User: Which surface of the target does this 64-residue minibinder cover? The target is a nuclear transport factor 2 family protein from Mangrovimonas, and the sequence given may be just one domain of it.
Target sequence: MSSKEFVKNYYKTDFIYILAHFNDFFHPDCLLHWNSSKGFHSLDHQGIFDFIKRLNAAFPELRTEISHVLQEDNYVTTRYTVYVTTVENDDEETALAHYISIWELKDGKLFKGFEISQLADDDALAANSFSQIKV
Starting binder: MSEEEEDEEFEEVFRRIMKRVGKKLGYSSEELYEYFGNKYPSLYYYYFMISEDELEKLILKKLQ

Predicted complex (target, then binder):
């Protein structure tokens, strides 16, 4: 499986399966550098596991809509939007956040991630320019 | 940082926001804390996504 196909498959895999097989996806020495409007976050192997676990508990359904997956060497860049349902409104899917993530793979696993995110808002969702521009 | 340490950090920030919002809108901070804890379990995710000031603005918008 190519690095591109691996990362695409990761983003399409539900969180319960990822958590149950976590070491098949994430290198034991992995690190995620995540920049949001709050600032920089650095999550190691346990930190990433805990974060995914909290997302799974917070959002009954979560879906990743990928617009681009690009590979150079062992680096994969993905542009995507995360959509969720919430416990308080489980009938309607809404955009949660827009992402660009770069993952370096090592030993066939996610090793170092560099990611930026922007919280989705009603105007962005209505325009949907981020998810509507596909190449 | 451990999951317990992150939970404590979030709890401190969240209670601080509830106190400021309660003062602005005339609610007790404890009423707001219980209200949001029961209605919006996703607020922990927003803590990672946006600044404390932006989270407060989001909460104010949801109450108005």
């Amino acid at each position: 499986m190519s690095s591109k196909e691996f990362v695409k498959n990761y983003y399409k895999t539900d969180f319960i399966y990822i958590l149950a097989h976590f070491n098949d996806f994430f290198h034991p020495d992995c690190l995620l550098h995540w920049n949001s409007s709050k600032g920089f976050h650095s999550l190691d192997h346990q930190g990433i596991f805990d974060f995914i676990k909290r997302l799974n508990a917070a959002f009954p359904e979560l879906r990743t809509e990928i617009s681009h997956v690009l590979q150079e060497d062992n680096y994969v860049t993905t542009r995507y939007t995360v959509y969720v349902t919430t416990v308080e409104n489980d009938d309607e899917e809404t955009a949660l956040a827009h992402y660009i993530s770069i993952w370096e793979l090592k030993d066939g696993k996610l090793f170092k991630g560099f990611e930026i995110s922007q919280l989705a808002d009603d105007d962005a969702l209505a325009a949907n320019s981020f998810s509507q521009i596909k190449v | 940082m451990s999951e317990e340490e992150e939970d404590e950090e979030f709890e401190e920030v969240f209670r601080r926001i509830m106190k400021r919002v309660g003062k602005k809108l005339g609610y007790s901070s404890e009423e707001l804390y219980e209200y949001f804890g029961n209605k919006y379990p996703s607020l922990y995710y927003y803590y990672f996504m946006i600044s404390e000031d932006e989270l407060e603005k989001l909460i104010l918008k949801k109450l108005q």

Reply: It covers a largely greasy patch built from helices and strands. The target supplies W34, F51, L55, F59, L96 and L119 there, with charged residues such as K38, D50, R54 and E88 among them. Most of the binder's contacts come from its third helix: Y45 and F48 sit on the aromatic and aliphatic part, Y46 and M49 reach L119, and Y44 lies on R54. Helix 1 adds D7, which forms a salt bridge with R54, and E3, which also pairs with R54 but sits close to the like-charged D50. All of this is modelled: the structures are computed, and so is every change in binding, with no measurement behind either.

User: Round 1 makes three edits to the start: M1->Q at the loose N-terminus, K39->H at the end of helix 2, and S42->E in helix 3. True or false: together they would cost the binder some of its binding to the target?

Reply: False; the trio is predicted to gain binding, so all three edits are carried forward in a new incumbent. K39 only grazes the target's E88, whereas H39 rests against it. E42 stays on the target's F59, as S42 did, and Q1 makes only slight contact. Elsewhere, the binder's P41 picks up A58 and M49 picks up Q118, while E54 loses its H-bond to S37. The fuller contact at H39 may help, but the edits came together, so none can take the credit.

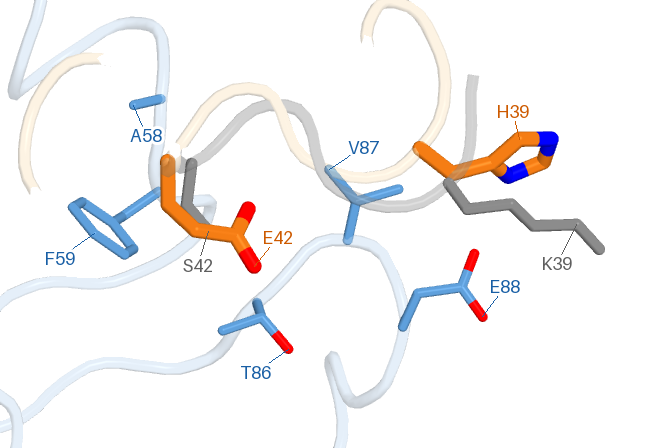
S42->E and K39->H near the target's A58, F59, T86, V87 and E88, with old side chains in gray, new ones in orange and target residues in blue. The close-ups each come from a single predicted structure, whose polar contacts are dashed; a bond that most other predictions lack is treated as absent in the text.

User: Round 2 puts P41->V, F48->Q and K61->N on that incumbent. What do they do to the strength of the complex?

Reply: They weaken it severely, by prediction, and the incumbent stays. P41 packs on the target's A58 and V87, F48 lies against W34, H41 and F51, and K61, in helix 4, forms a salt bridge with D123. The variant's own placement can't be modelled reliably, so its new contacts are unknown. A polar glutamine in F48's greasy surroundings is a plausible cause, though the three edits aren't separated.

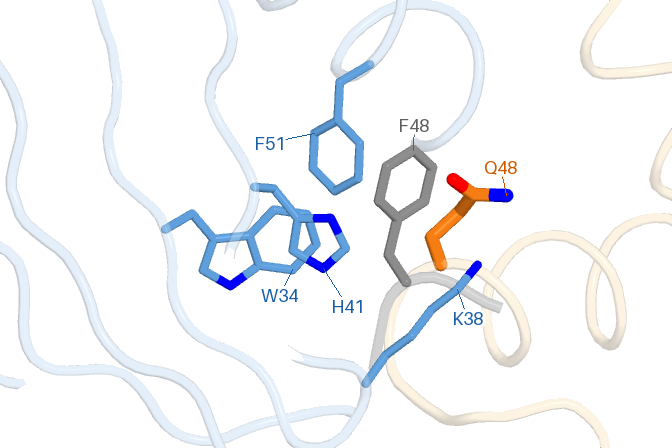
F48->Q beside the target's W34, K38, H41 and F51.

User: Round 3 changes only K61->F. Is this variant predicted to be the better binder?

Reply: No, it is predicted to be comparable, and the incumbent stays. K61's salt bridge with the target's D123 disappears, and F61 settles on nothing in particular. The inference is that this charge pair, out at the edge, contributes little to the computed binding.

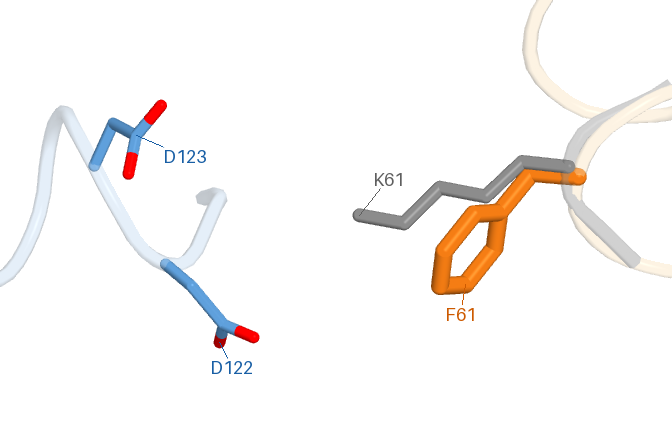
K61->F near the target's D122 and D123.

User: Round 4 is I50->N, in the loop between helices 3 and 4. Could it give the binder a tighter hold on the target?

Reply: No, a much looser hold is predicted, and the incumbent keeps its isoleucine. I50 packs on the target's L119. The variant has no dependable modelled pose, so what N50 touches can't be said. With a single edit, though, the loss belongs to this position: a polar side chain is probably a poor partner for a leucine.

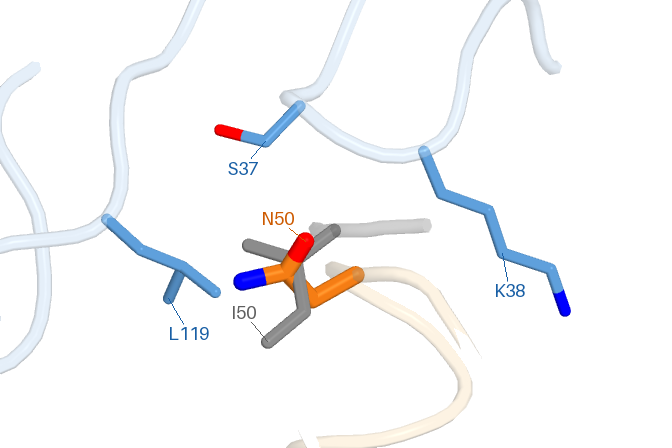
I50->N near the target's S37, K38 and L119.

User: Round 5 tries H39->Y. True or false: it would cost the binder some of its binding?

Reply: False; binding is predicted to be retained, at about the incumbent's level, so H39 stays. H39 rests on the target's E88, while Y39 only brushes it. The binder's E42 also ends up near E88, acid beside acid. Neither shift registers in the prediction, which suggests that contact with E88 is a minor part of the hold.

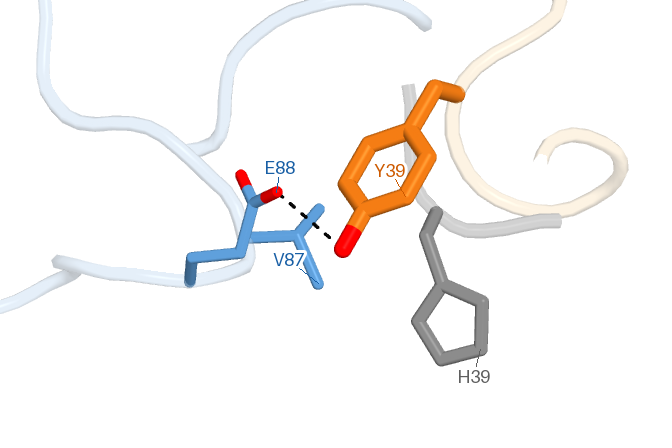
H39->Y near the target's V87 and E88.

User: And H39->F, in round 6? What does that do to the strength of the complex?

Reply: Nothing notable is predicted, and the incumbent is unchanged. F39 still packs on the target's E88. Around it, the binder's K62 gains a salt bridge with E88 and E42 again comes near that acid, while Y40 lets go of E88 and P41 of V87. Histidine, tyrosine and phenylalanine all give similar predictions here, so the position looks tolerant.

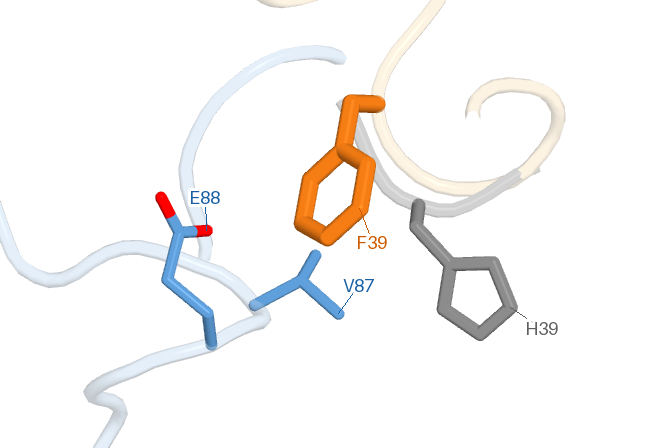
H39->F near the target's V87 and E88.

User: Round 7 combines D7->E in helix 1 with P41->L and F48->Q in helix 3. Is this variant predicted to be the better binder?

Reply: No, it is predicted to be worse, and the incumbent stays. At stake are D7's salt bridge with the target's R54, P41's packing on A58 and V87, and F48's packing on W34, H41 and F51. The new side chains can't be placed with confidence. D7->E keeps the negative charge, while F48->Q again puts polarity among aromatics, so the latter is the likelier culprit. P41 changed in both rounds that carried F48->Q, however, so the blame can't be settled.

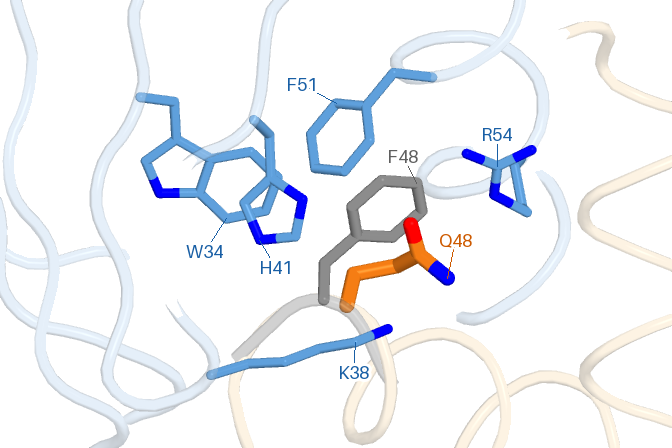
F48->Q near the target's W34, K38, H41, F51 and R54.

User: Round 8 is Y44->N, in helix 3. Could it give the binder a tighter hold?

Reply: No, the hold is predicted to stay similar, so Y44 remains. Y44 packs on the target's R54; N44 swaps that for an H-bond to the same residue. The binder's E6 also gains a salt bridge with R54, and F48 now touches it. These new polar contacts may make up for the lost aromatic surface, though P41 loses A58 and M49 loses Q118.

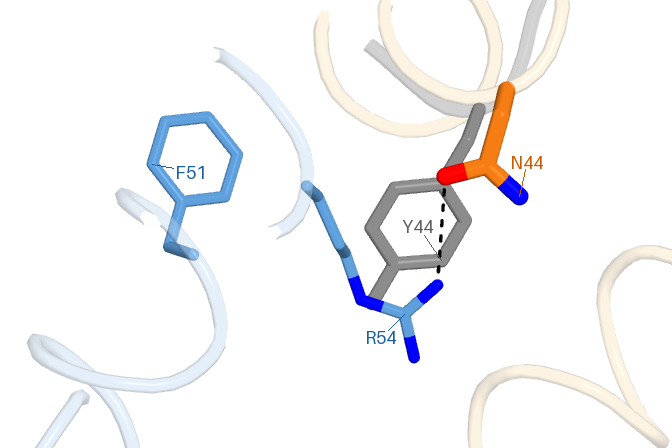
Y44->N near the target's F51 and R54.

User: Round 9 returns to position 48 with F48->V alone. True or false: it would cost the binder some of its binding?

Reply: False; binding is predicted to be retained, and the incumbent keeps F48. V48 gives up the packing on the target's H41 and F51 but stays on W34, and its backbone still H-bonds to S36 and H41. A smaller side chain seems acceptable as long as it is nonpolar, which fits the suspicion about glutamine without proving it.

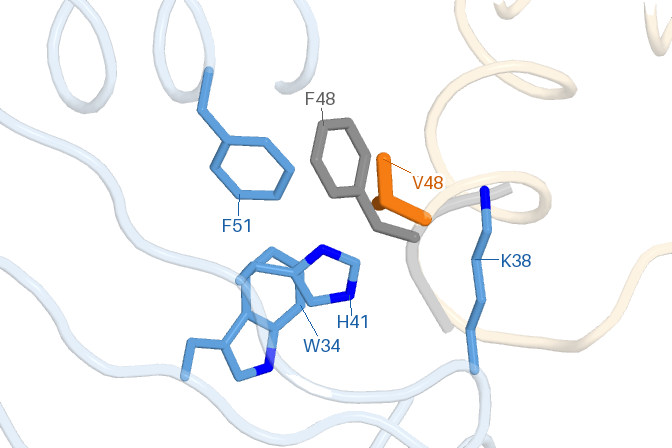
F48->V near the target's W34, K38, H41 and F51.

User: Round 10 is Y47->F, which removes one hydroxyl. What does it do to the strength of the complex?

Reply: Nothing notable, by prediction, and the incumbent stays. Y47 packs on the target's K38 and H-bonds to it through both side chain and backbone. F47 loses only the side-chain H-bond, so that bond appears to be worth little here.

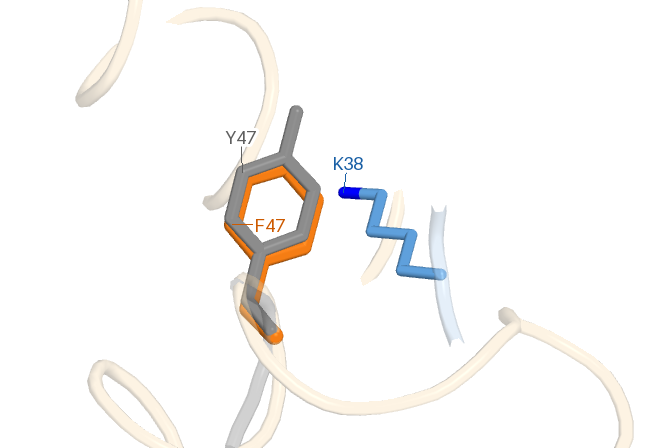
Y47->F beside the target's K38.

User: Round 11 is Y45->R, in the middle of helix 3. Is it predicted to be the better binder?

Reply: No, it is predicted to be far worse, and the incumbent keeps Y45. That tyrosine packs on the target's F51, L55, F59 and L96 and H-bonds to Y99. The variant's pose isn't reliable, but the edit stands alone, so the loss is tied to this residue. A charged arginine probably suits such a greasy setting badly.

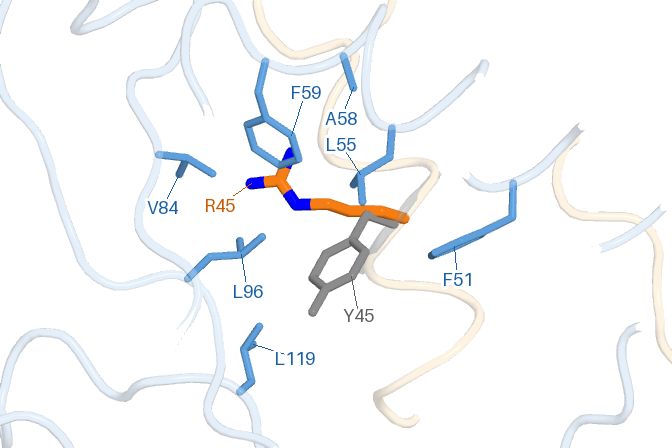
Y45->R, laid onto the earlier design's pose, near the target's F51, L55, A58, F59, V84, L96 and L119.

User: Round 12 brings E42->V in helix 3 together with E54->S and L58->F in helix 4. Could they give the binder a tighter hold?

Reply: No, a much looser hold is predicted, and the incumbent stays. The old contacts don't explain so large a drop: E42 packs on the target's F59, E54 only skims S37, and L58 has no lasting contact. With no trustworthy pose for the variant and three edits at once, the cause remains open.

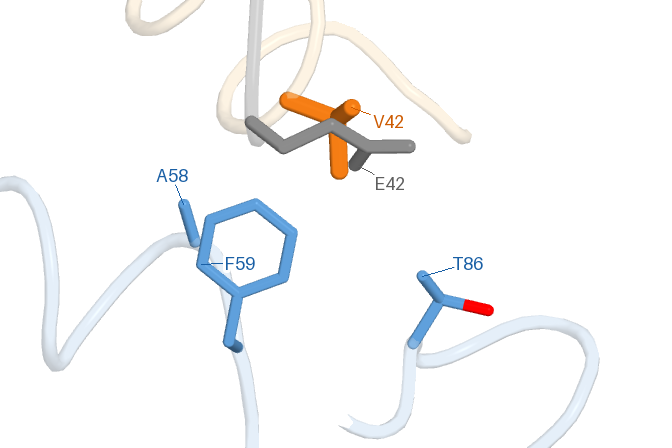
E42->V near the target's A58, F59 and T86.

User: Round 13 is Y46->Q, next to Y45. True or false: it would cost the binder some of its binding?

Reply: True, a loss of binding is predicted, and Y46 stays. Y46 packs on the target's L96 and L119, and Q46 holds on to L119 only. Contacts from Y40 to E88 and from P41 to V87 go too, but they also vanished with H39->F and F48->V at no predicted cost. The likelier reason is the exchange of a broad aromatic ring for a polar chain beside leucines.

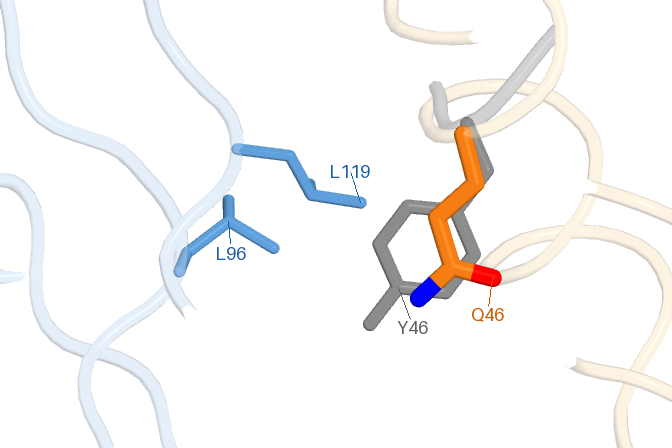
Y46->Q near the target's L96 and L119.

User: Round 14 joins H39->Y, Y47->R and I50->E. What do they do to the strength of the complex?

Reply: They weaken it greatly, by prediction, and the incumbent stays. The variant has no dependable pose. H39->Y was neutral alone, so suspicion falls on the other two: Y47->R sets a positive charge by the target's K38, and I50->E puts a charge where I50 meets L119. I50->N alone was also predicted to be very damaging, but the shares can't be divided.

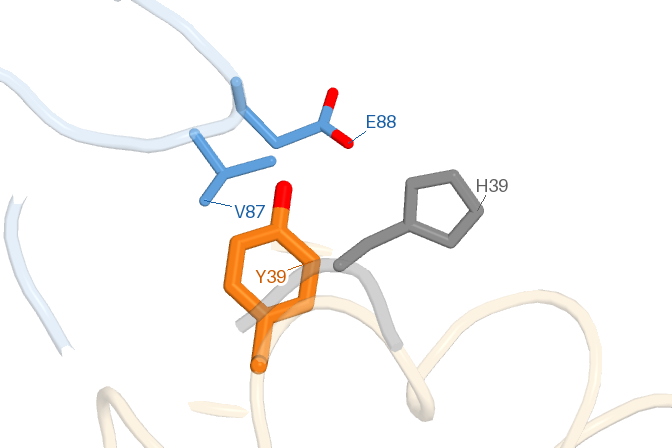
H39->Y, laid onto the earlier design's pose, near the target's V87 and E88.

User: Round 15 goes back to position 44 with Y44->W. Is this variant predicted to be the better binder?

Reply: Yes, it is predicted to be far better, and W44 joins the incumbent. Y44 packs on the target's R54 alone; W44 packs on R54, F51 and L55. Y45 also reaches A97, and E42 reaches T86. Y47 loses its side-chain contacts with K38, and E3 is no longer close to D50. The larger aromatic surface over greasy neighbors is the probable reason for the gain.

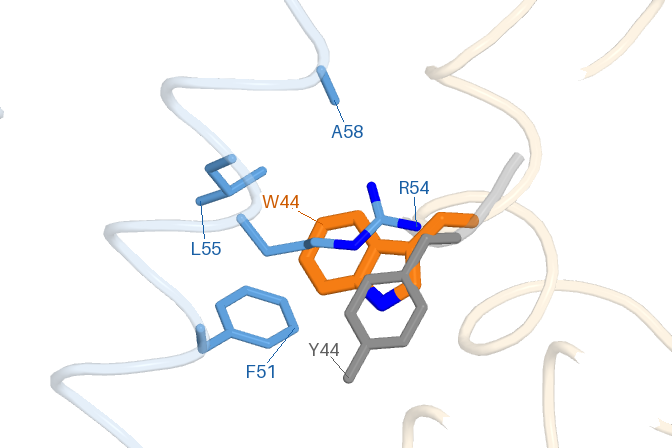
Y44->W near the target's F51, R54, L55 and A58.

User: Round 16 adds E3->M, in helix 1, to the design carrying W44. Could it give the binder a tighter hold?

Reply: Yes, a tighter hold is predicted, and M3 is carried forward. E3 packs against the target's D50, an acid against an acid. M3 still touches D50 but also packs on L43, G47 and F51. Losing an unfavorable charge and gaining nonpolar contact probably both contribute.

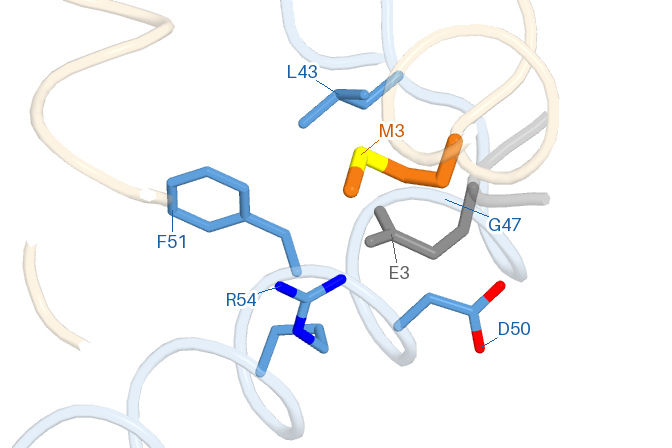
E3->M near the target's L43, G47, D50, F51 and R54.

User: Which design ends up as the overall best, and what does it carry?

Reply: The round 16 design, with M1->Q, E3->M, K39->H, S42->E and Y44->W. It is predicted to bind far better than the start, though whether it really binds is unknown.
Final binder: QSMEEEDEEFEEVFRRIMKRVGKKLGYSSEELYEYFGNHYPELWYYYFMISEDELEKLILKKLQ

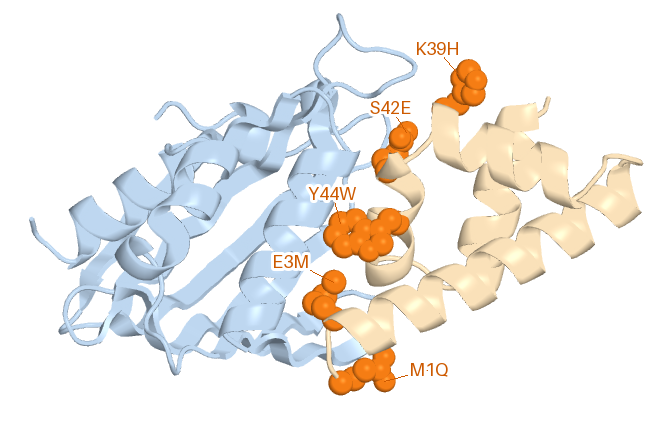
The whole final complex, with the target in pale blue, the binder in pale orange and the side chains that differ from the start as orange spheres.

User: So what does this target want from a binder?

Reply: The predictions favor a nonpolar, largely aromatic face on helix 3. Position 45 carries much of it: keep the tyrosine among the target's F51, L55, F59 and L96, and avoid arginine. At 44, tryptophan is strongly favored because it spans F51, R54 and L55; tyrosine and asparagine rank alike below it. Position 46 favors tyrosine over glutamine. Position 48 accepts phenylalanine or valine, while glutamine appeared only in losing combinations. At 50, keep isoleucine against L119 and avoid asparagine; glutamate is suspect too.

On helix 1, methionine at 3 suits the ground around L43 and F51 better than an acid facing D50. The rim is more forgiving: 39 takes histidine, tyrosine or phenylalanine, 47 takes tyrosine or phenylalanine, and the salt bridge from 61 looks dispensable. Positions 41, 42, 54 and 58 changed only in company, so their own preferences remain open.